# Side-chain mutations in a minibinder against a Dialister invisus HD-GYP protein

The starting design was a 66-residue minibinder that laid two helices against an HD-GYP domain-containing protein from Dialister invisus. No experiments were involved: all structures and binding outcomes are computational predictions.

Target sequence: MYPTSIFQSAELSIDDKNKLNMVINHLLFLMRIKSVSLYEHSQRVSNLAAATAIYMRLTANEITLIRNAGLLHDVGLICVPNHVLTNYPYVSKRDIQVYKRHPDLGANILESCPGMEDLIPLIRFHHERWDGTGYPKHLKKINIPLGPELLRWLLTMTMLFFLRPTLNIKTGRKFPVPSSADPESFSIPM

Starting binder: SREEREERELEIYMRYMDILVKLIPKYVKALLETPGGGEEEQLKLLKKAFREIREVEKEIKEELKE

In silico complex, binder last:
Amino acid sequence: MYPTSIFQSAELSIDDKNKLNMVINHLLFLMRIKSVSLYEHSQRVSNLAAATAIYMRLTANEITLIRNAGLLHDVGLICVPNHVLTNYPYVSKRDIQVYKRHPDLGANILESCPGMEDLIPLIRFHHERWDGTGYPKHLKKINIPLGPELLRWLLTMTMLFFLRPTLNIKTGRKFPVPSSADPESFSIPM
Amino acid sequence: SREEREERELEIYMRYMDILVKLIPKYVKALLETPGGGEEEQLKLLKKAFREIREVEKEIKEELKE
């Protein structure tokens, strides 16, 4: 078994890593200014996803990628008007469509950032599933290859397991467990 | 009508998002162009971004009152 990263992206120089971290920190400040709850949610997702990746013995580069994806997965919500953001999901159908733009909006923001190319698919696609795109049907059709799809799946499962109760109005804590009838259908290739 | 008001509100929201999706990458590009050790310049850029976002939110709030 090779210890190489399954993403095989070029390693960044120290200066490039410092600039990447500077941009991430500034985006996090904008998210916090937009909503403290958004910022705290993103921190929690990042920590849980990274801890899961460490438990699964992913490489350091993969753990860093998943941590950054957790931090930035909702960055597009900076662009969503406050009325929609604070009242979601108890808003009109048209306002729900406004909210659901945030995965694309976030990906568009990151497209201007050198060194974030591996993050963009994680931000764009896992958010669509988080917005209620038939989980079992889509996952049954997917052969999960090594690489970015595994990390996207890991981030998605972390959010489904721990964080969908952003709807504080539901009494009783219903953290959705993945609803697959057979966990083997989600094989994580190593 | 009710449908016309809701359609106008959606158009206002879409313009708000289009403005911000262009504004934030502009500030990211400016951050990347800051010379090394430019912590004060980075703070100025952040304050500028914050002010512009607030101004867009204020304008949208006023348009929604109409």

Binder helix 1 supplied most of the interface, running from target R94, past V98, L105 and I109, to V23 and K19. Helix 2 met target M22, F29, L30, I33, K34 and N82. All mutations were in the binder, and each mutant was built from and compared with the best design so far, the incumbent.

## E6W and Y16W

Against the incumbent, E6W with Y16W was predicted to lose on binding. Binder E6 had formed a salt bridge with target R94, while Y16 hydrogen-bonded to target K34 and packed on C79, V80 and P81. Tryptophan removes the charge of one and the hydroxyl of the other. The mutant could not be placed reliably, and either loss may have mattered.

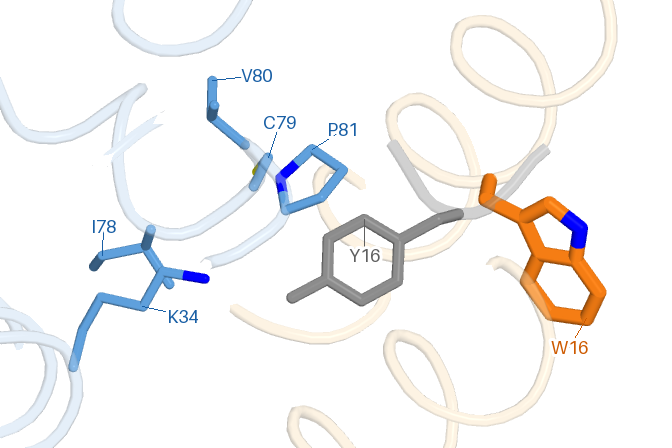
Y16W beside target K34 and I78 to P81, with the old side chain gray, the new one orange and target residues blue, as in all close-ups. In every panel, a dashed line is a polar contact in that particular model; the description keeps to bonds found in a majority of the models.

## L32F and Q42R

L32F with Q42R seemed, in the model, to hurt binding. Binder L32 had rested on target K19, V23 and P114, and Q42 on target M22. Both replacements are larger and may have crowded this end of the site, although no dependable pose emerged.

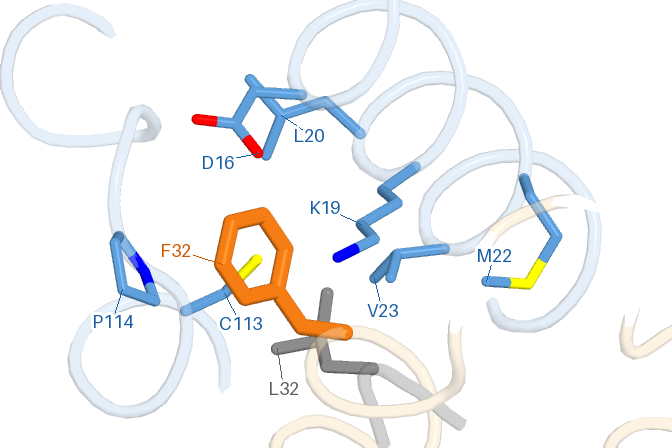
L32F among target K19, M22, V23, C113 and P114.

## M17L

The M17L form of the binder was predicted to grip the target far less tightly. The methionine had lain against target V98, R101 and L105. Leucine is similarly hydrophobic but shorter and branched, so shape was a plausible problem; its own placement remained uncertain.

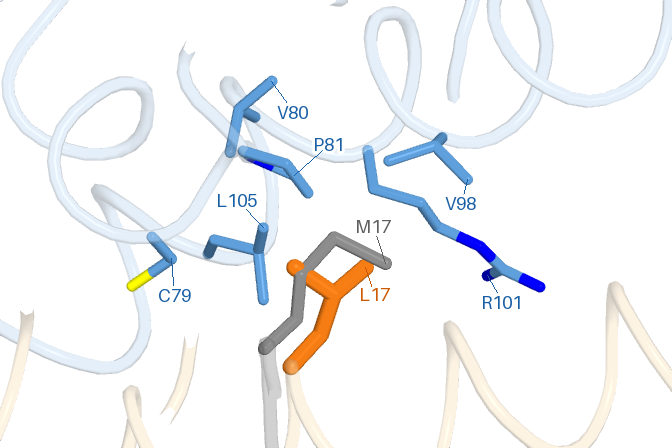
M17L with target C79, V98, R101 and L105.

## Y16F and M17I

Relative to the incumbent, Y16F with M17I was expected to bind far worse. Phenylalanine lacks the hydroxyl with which binder Y16 reached target K34, and isoleucine again put a branched side chain at position 17. This echoed M17L, but the mutations were not separated and the complex was poorly defined.

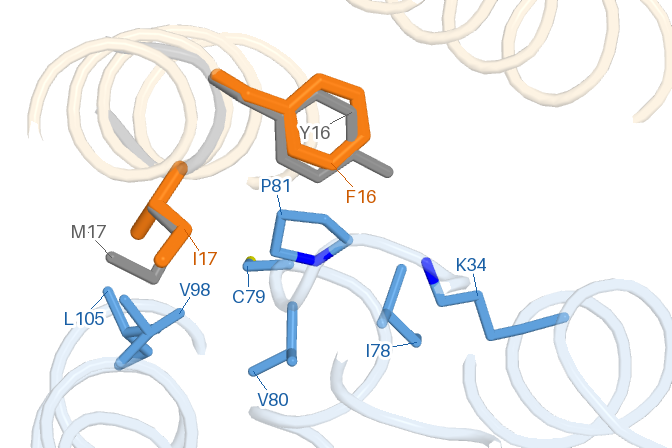
M17I and Y16F laid onto the earlier pose, near target K34, C79, V98 and L105.

## I24V

I24V lost to the incumbent on predicted binding. Binder I24 had packed on target I78 and I109. Valine is one carbon shorter and may have left that hydrophobic patch underfilled, though no trustworthy pose was available to confirm a gap.

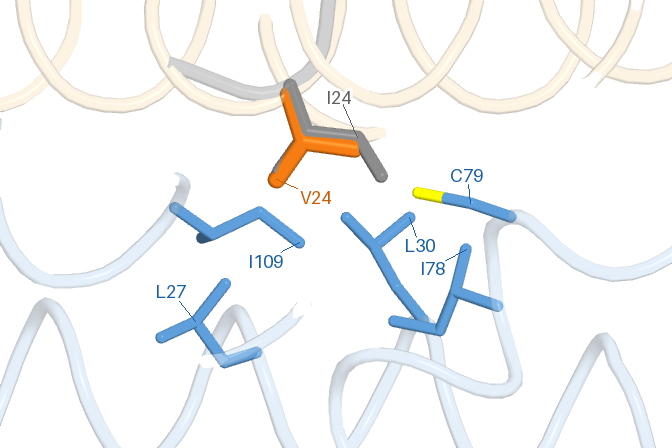
I24V laid onto the earlier pose, near target L27, I78 and I109.

## E7Y and V28G

E7Y with V28G appeared to hurt modelled binding severely. Binder E7 had no persistent target contact, whereas V28 packed on target V23 and C113. Glycine removes that packing and tends to destabilize helices, making it the likelier cause, although it was not tested alone and the mutant's position was unresolved.

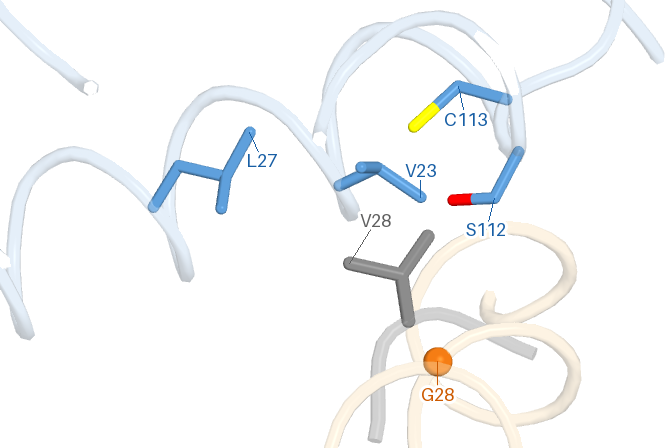
V28G laid onto the earlier pose, near target V23, L27 and C113.

## L20R and I24Q

The binder carrying L20R and I24Q was computed to hold the target far less tightly. Binder L20 had touched target C79, next to the contact of I24 with target I78 and I109. No convincing pose was found, perhaps because burying charged and polar groups on this nonpolar surface was costly.

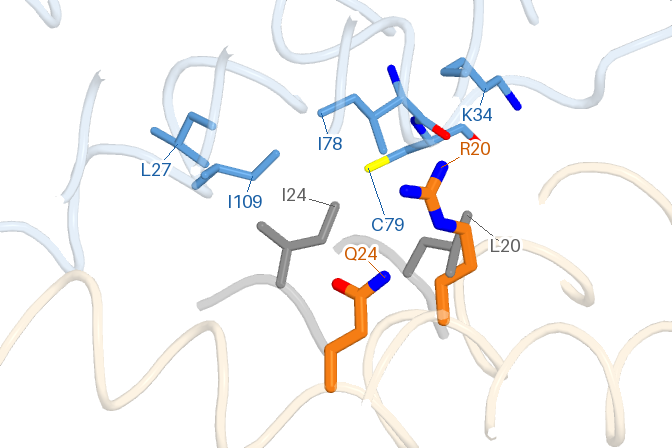
I24Q and L20R laid onto the earlier pose, near target I78, C79 and I109.

## E7D and L31M

E7D with L31M was expected to bind about as well as the incumbent. Binder D7 gained a salt bridge with target R94, and M31 packed on target H26 as leucine had. Elsewhere, packing appeared on target I109 and M22, while binder Y16, V28 and L46 lost touch with target C79, C113 and L30, respectively. Gains and losses may have cancelled, and neither mutation was kept.

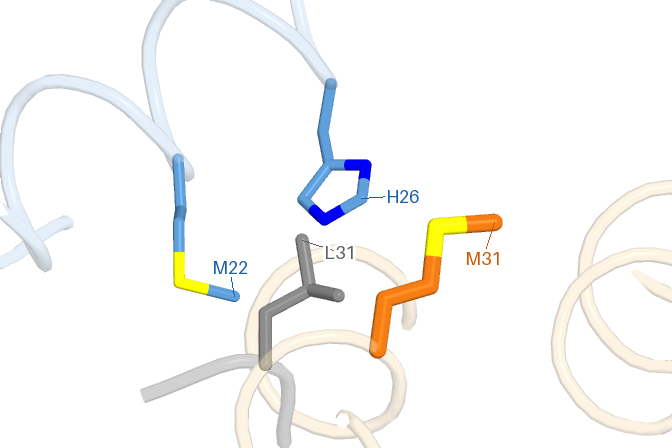
L31M beside target M22 and H26.

## E6Y and E57Q

Against the incumbent, E6Y with E57Q was a predicted loss. Binder E6 had paired with target R94, and E57 had paired with target K34 while hydrogen-bonding to N82. Neutral replacements can form neither salt bridge, a possible explanation for a mutant that yielded no reliable pose.

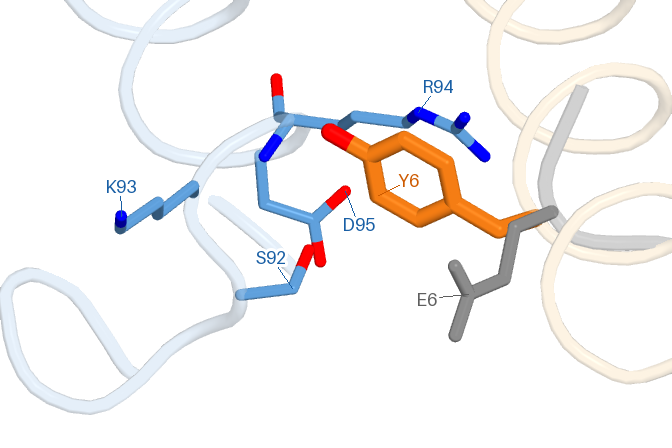
E6Y laid onto the earlier pose, near target S92 to D95.

## E6L

E6L alone seemed to do great harm to predicted binding. Leucine could in principle pack along target R94 but cannot complement its charge. Although the resulting pose was uncertain, this single mutation suggested that the acid mattered in the starting design.

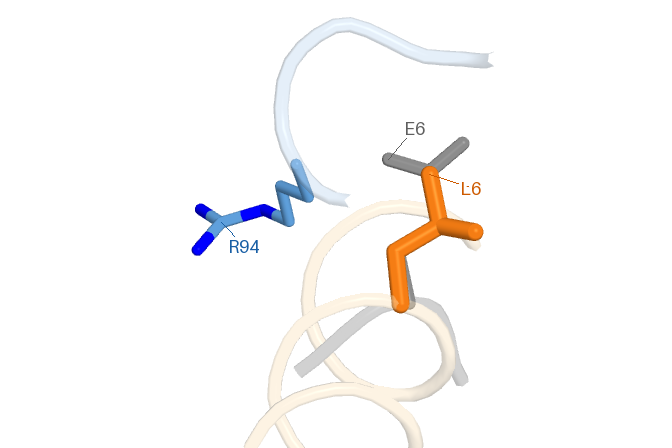
E6L beside target R94.

## Y16T and L20Y

The Y16T and L20Y form was modelled as gripping less tightly. Threonine removed the ring that had covered target C79 to P81, while tyrosine added bulk where leucine had met C79. With no secure placement, lost packing could not be distinguished from crowding.

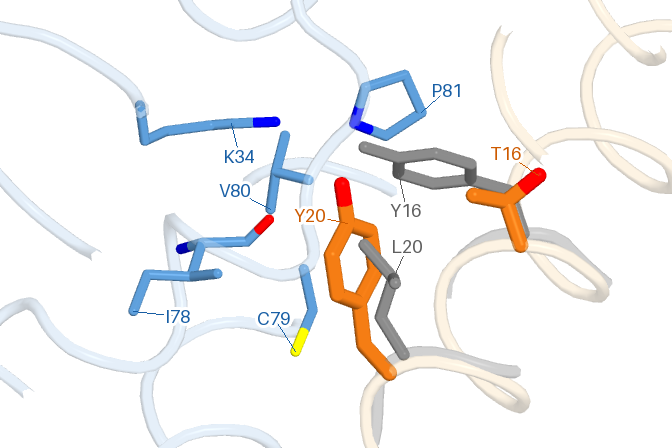
Y16T and L20Y laid onto the earlier pose, near target K34 and I78 to P81.

## M17Q

Relative to the incumbent, M17Q was predicted to bind better. Methionine had only packed on target V98, R101 and L105. Glutamine kept the L105 contact, packed on C79, and hydrogen-bonded to R101 and the backbones of C79 and V98. Unbranched like methionine, it apparently fitted where leucine and isoleucine had not, and its amide satisfied polar groups within the site.

Nearby, binder D18 gained a salt bridge and M14 a backbone hydrogen bond with target R101, and binder L10 reached target Q97. Binder Y16 and L46 lost their packing on target C79 and L30, respectively. M17Q became the incumbent.

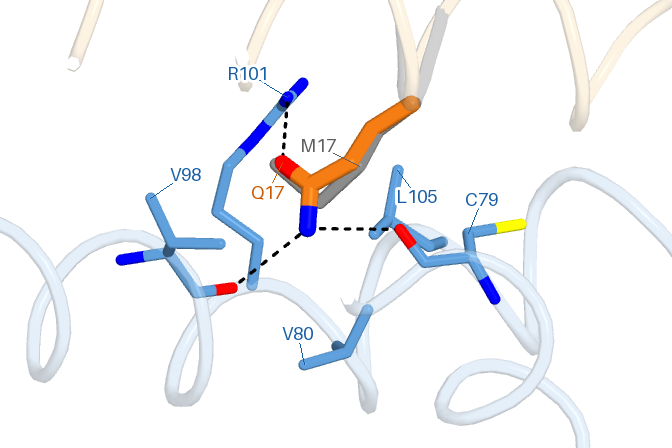
M17Q among target C79, V98, R101 and L105, with the old binder laid onto the new pose.

## E6I and E57D

E6I with E57D lost on computed binding against the new incumbent. Binder E6 now only grazed target R94, as did isoleucine. Binder E57 had come to pack on target F186 and S187, hydrogen-bonding to the latter's backbone, whereas the shorter aspartate merely brushed P81 and N82. Binder L10 also left target Q97. Reduced reach at position 57 may have contributed, but its effect was not isolated.

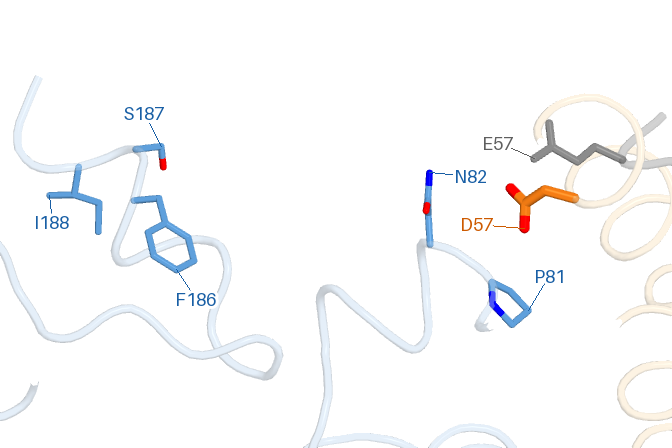
E57D with target P81, N82, F186 and S187.

## M14F and V28I

M14F with V28I appeared to help predicted binding. Binder F14 retained the packing and backbone hydrogen bond with target R101 and added V98. Binder I28 reached target H26 and L27 as well as V23, valine's only partner in the incumbent. Both larger hydrophobic side chains plausibly filled spare room, and the pair was carried forward.

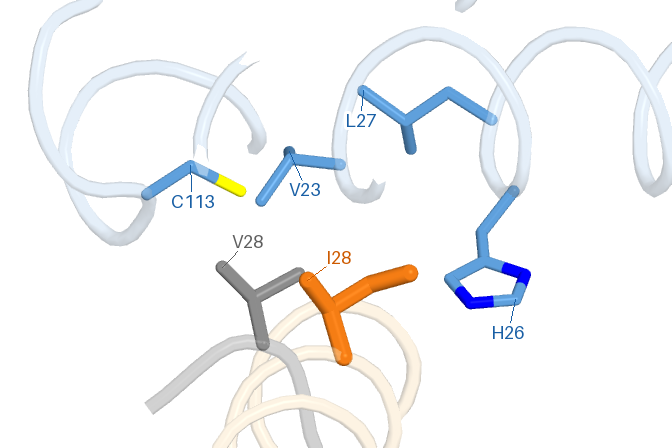
V28I among target V23, H26, L27 and C113.

## L20M and P25S

The L20M and P25S form was predicted to grip the target far more tightly. Binder M20 extended leucine's contact with target C79 to I78, suggesting that a flexible, nonpolar chain suited a place where arginine and tyrosine had accompanied losses. Binder P25 had packed on target I109 and S112, which serine scarcely touched, but replacing a mid-helix proline may have relaxed helix 1.

The pose shifted: binder Y27 now packed on target H26 and L30 and hydrogen-bonded to H26, while binder I28 left H26 and binder L32 left target M22 and P114. Both mutations were kept, their separate contributions unknown.

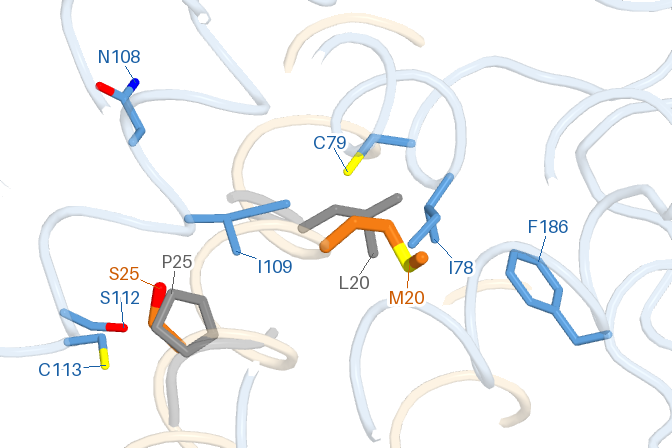
P25S and L20M with target I78, C79, N108, I109 and S112.

## Y27K

Relative to the incumbent, Y27K was expected to bind far worse. Lysine made no lasting target contact, forfeiting tyrosine's packing on target H26 and L30 and its hydrogen bond to H26. Binder Q42 also lost its hydrogen bond to H26, and binder L32 its contact with target C113. The ring evidently helped seat this end of the binder.

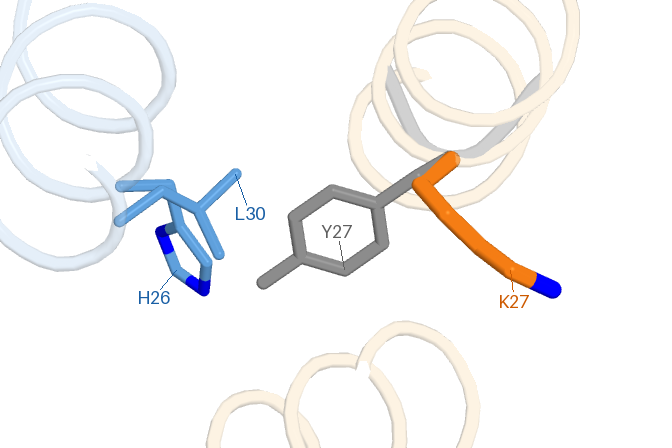
Y27K beside target H26 and L30.

## The final design and the target's preferences

The best design combined M14F, M17Q, L20M, P25S and V28I. It was predicted to bind far better than the start, with a confidently modelled interface.

Final binder: SREEREERELEIYFRYQDIMVKLISKYIKALLETPGGGEEEQLKLLKKAFREIREVEKEIKEELKE

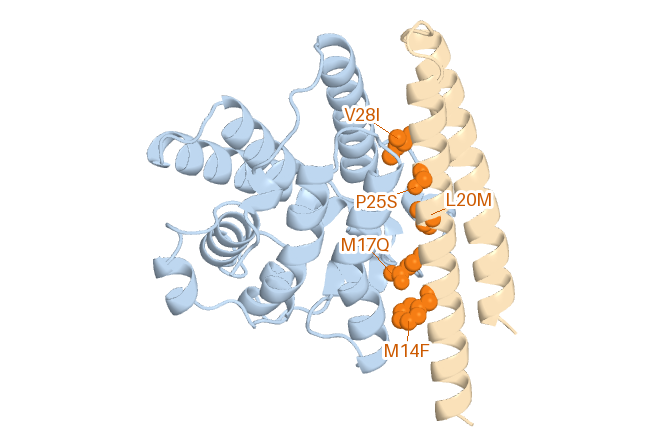
The final complex, with the target pale blue, the binder pale orange and side chains that differ from the start as orange spheres.

The predictions favored a hydrophobic stripe along binder helix 1: M20, V21 and I24 over target I78, C79, L105 and I109, then I28 and L32 around target V23. Binder Y13 and F14 placed rings against target V98, while L46 and F50 of helix 2 covered target F29, L30 and I33. The clearest individual preferences were glutamine at binder position 17, hydrogen-bonding to the target backbone and R101, and tyrosine at 27, against target H26 and L30. Acids complemented the target's arginines, with binder E9 finally pairing with R94 and D18 with R101.

The predictions disfavored leucine at 17, valine at 24, lysine at 27 and, in the starting design, leucine in place of E6. On the weaker evidence of paired mutations, they also argued against replacing Y16, keeping proline at 25, introducing glycine at 28, or placing charged or polar side chains at 20 and 24.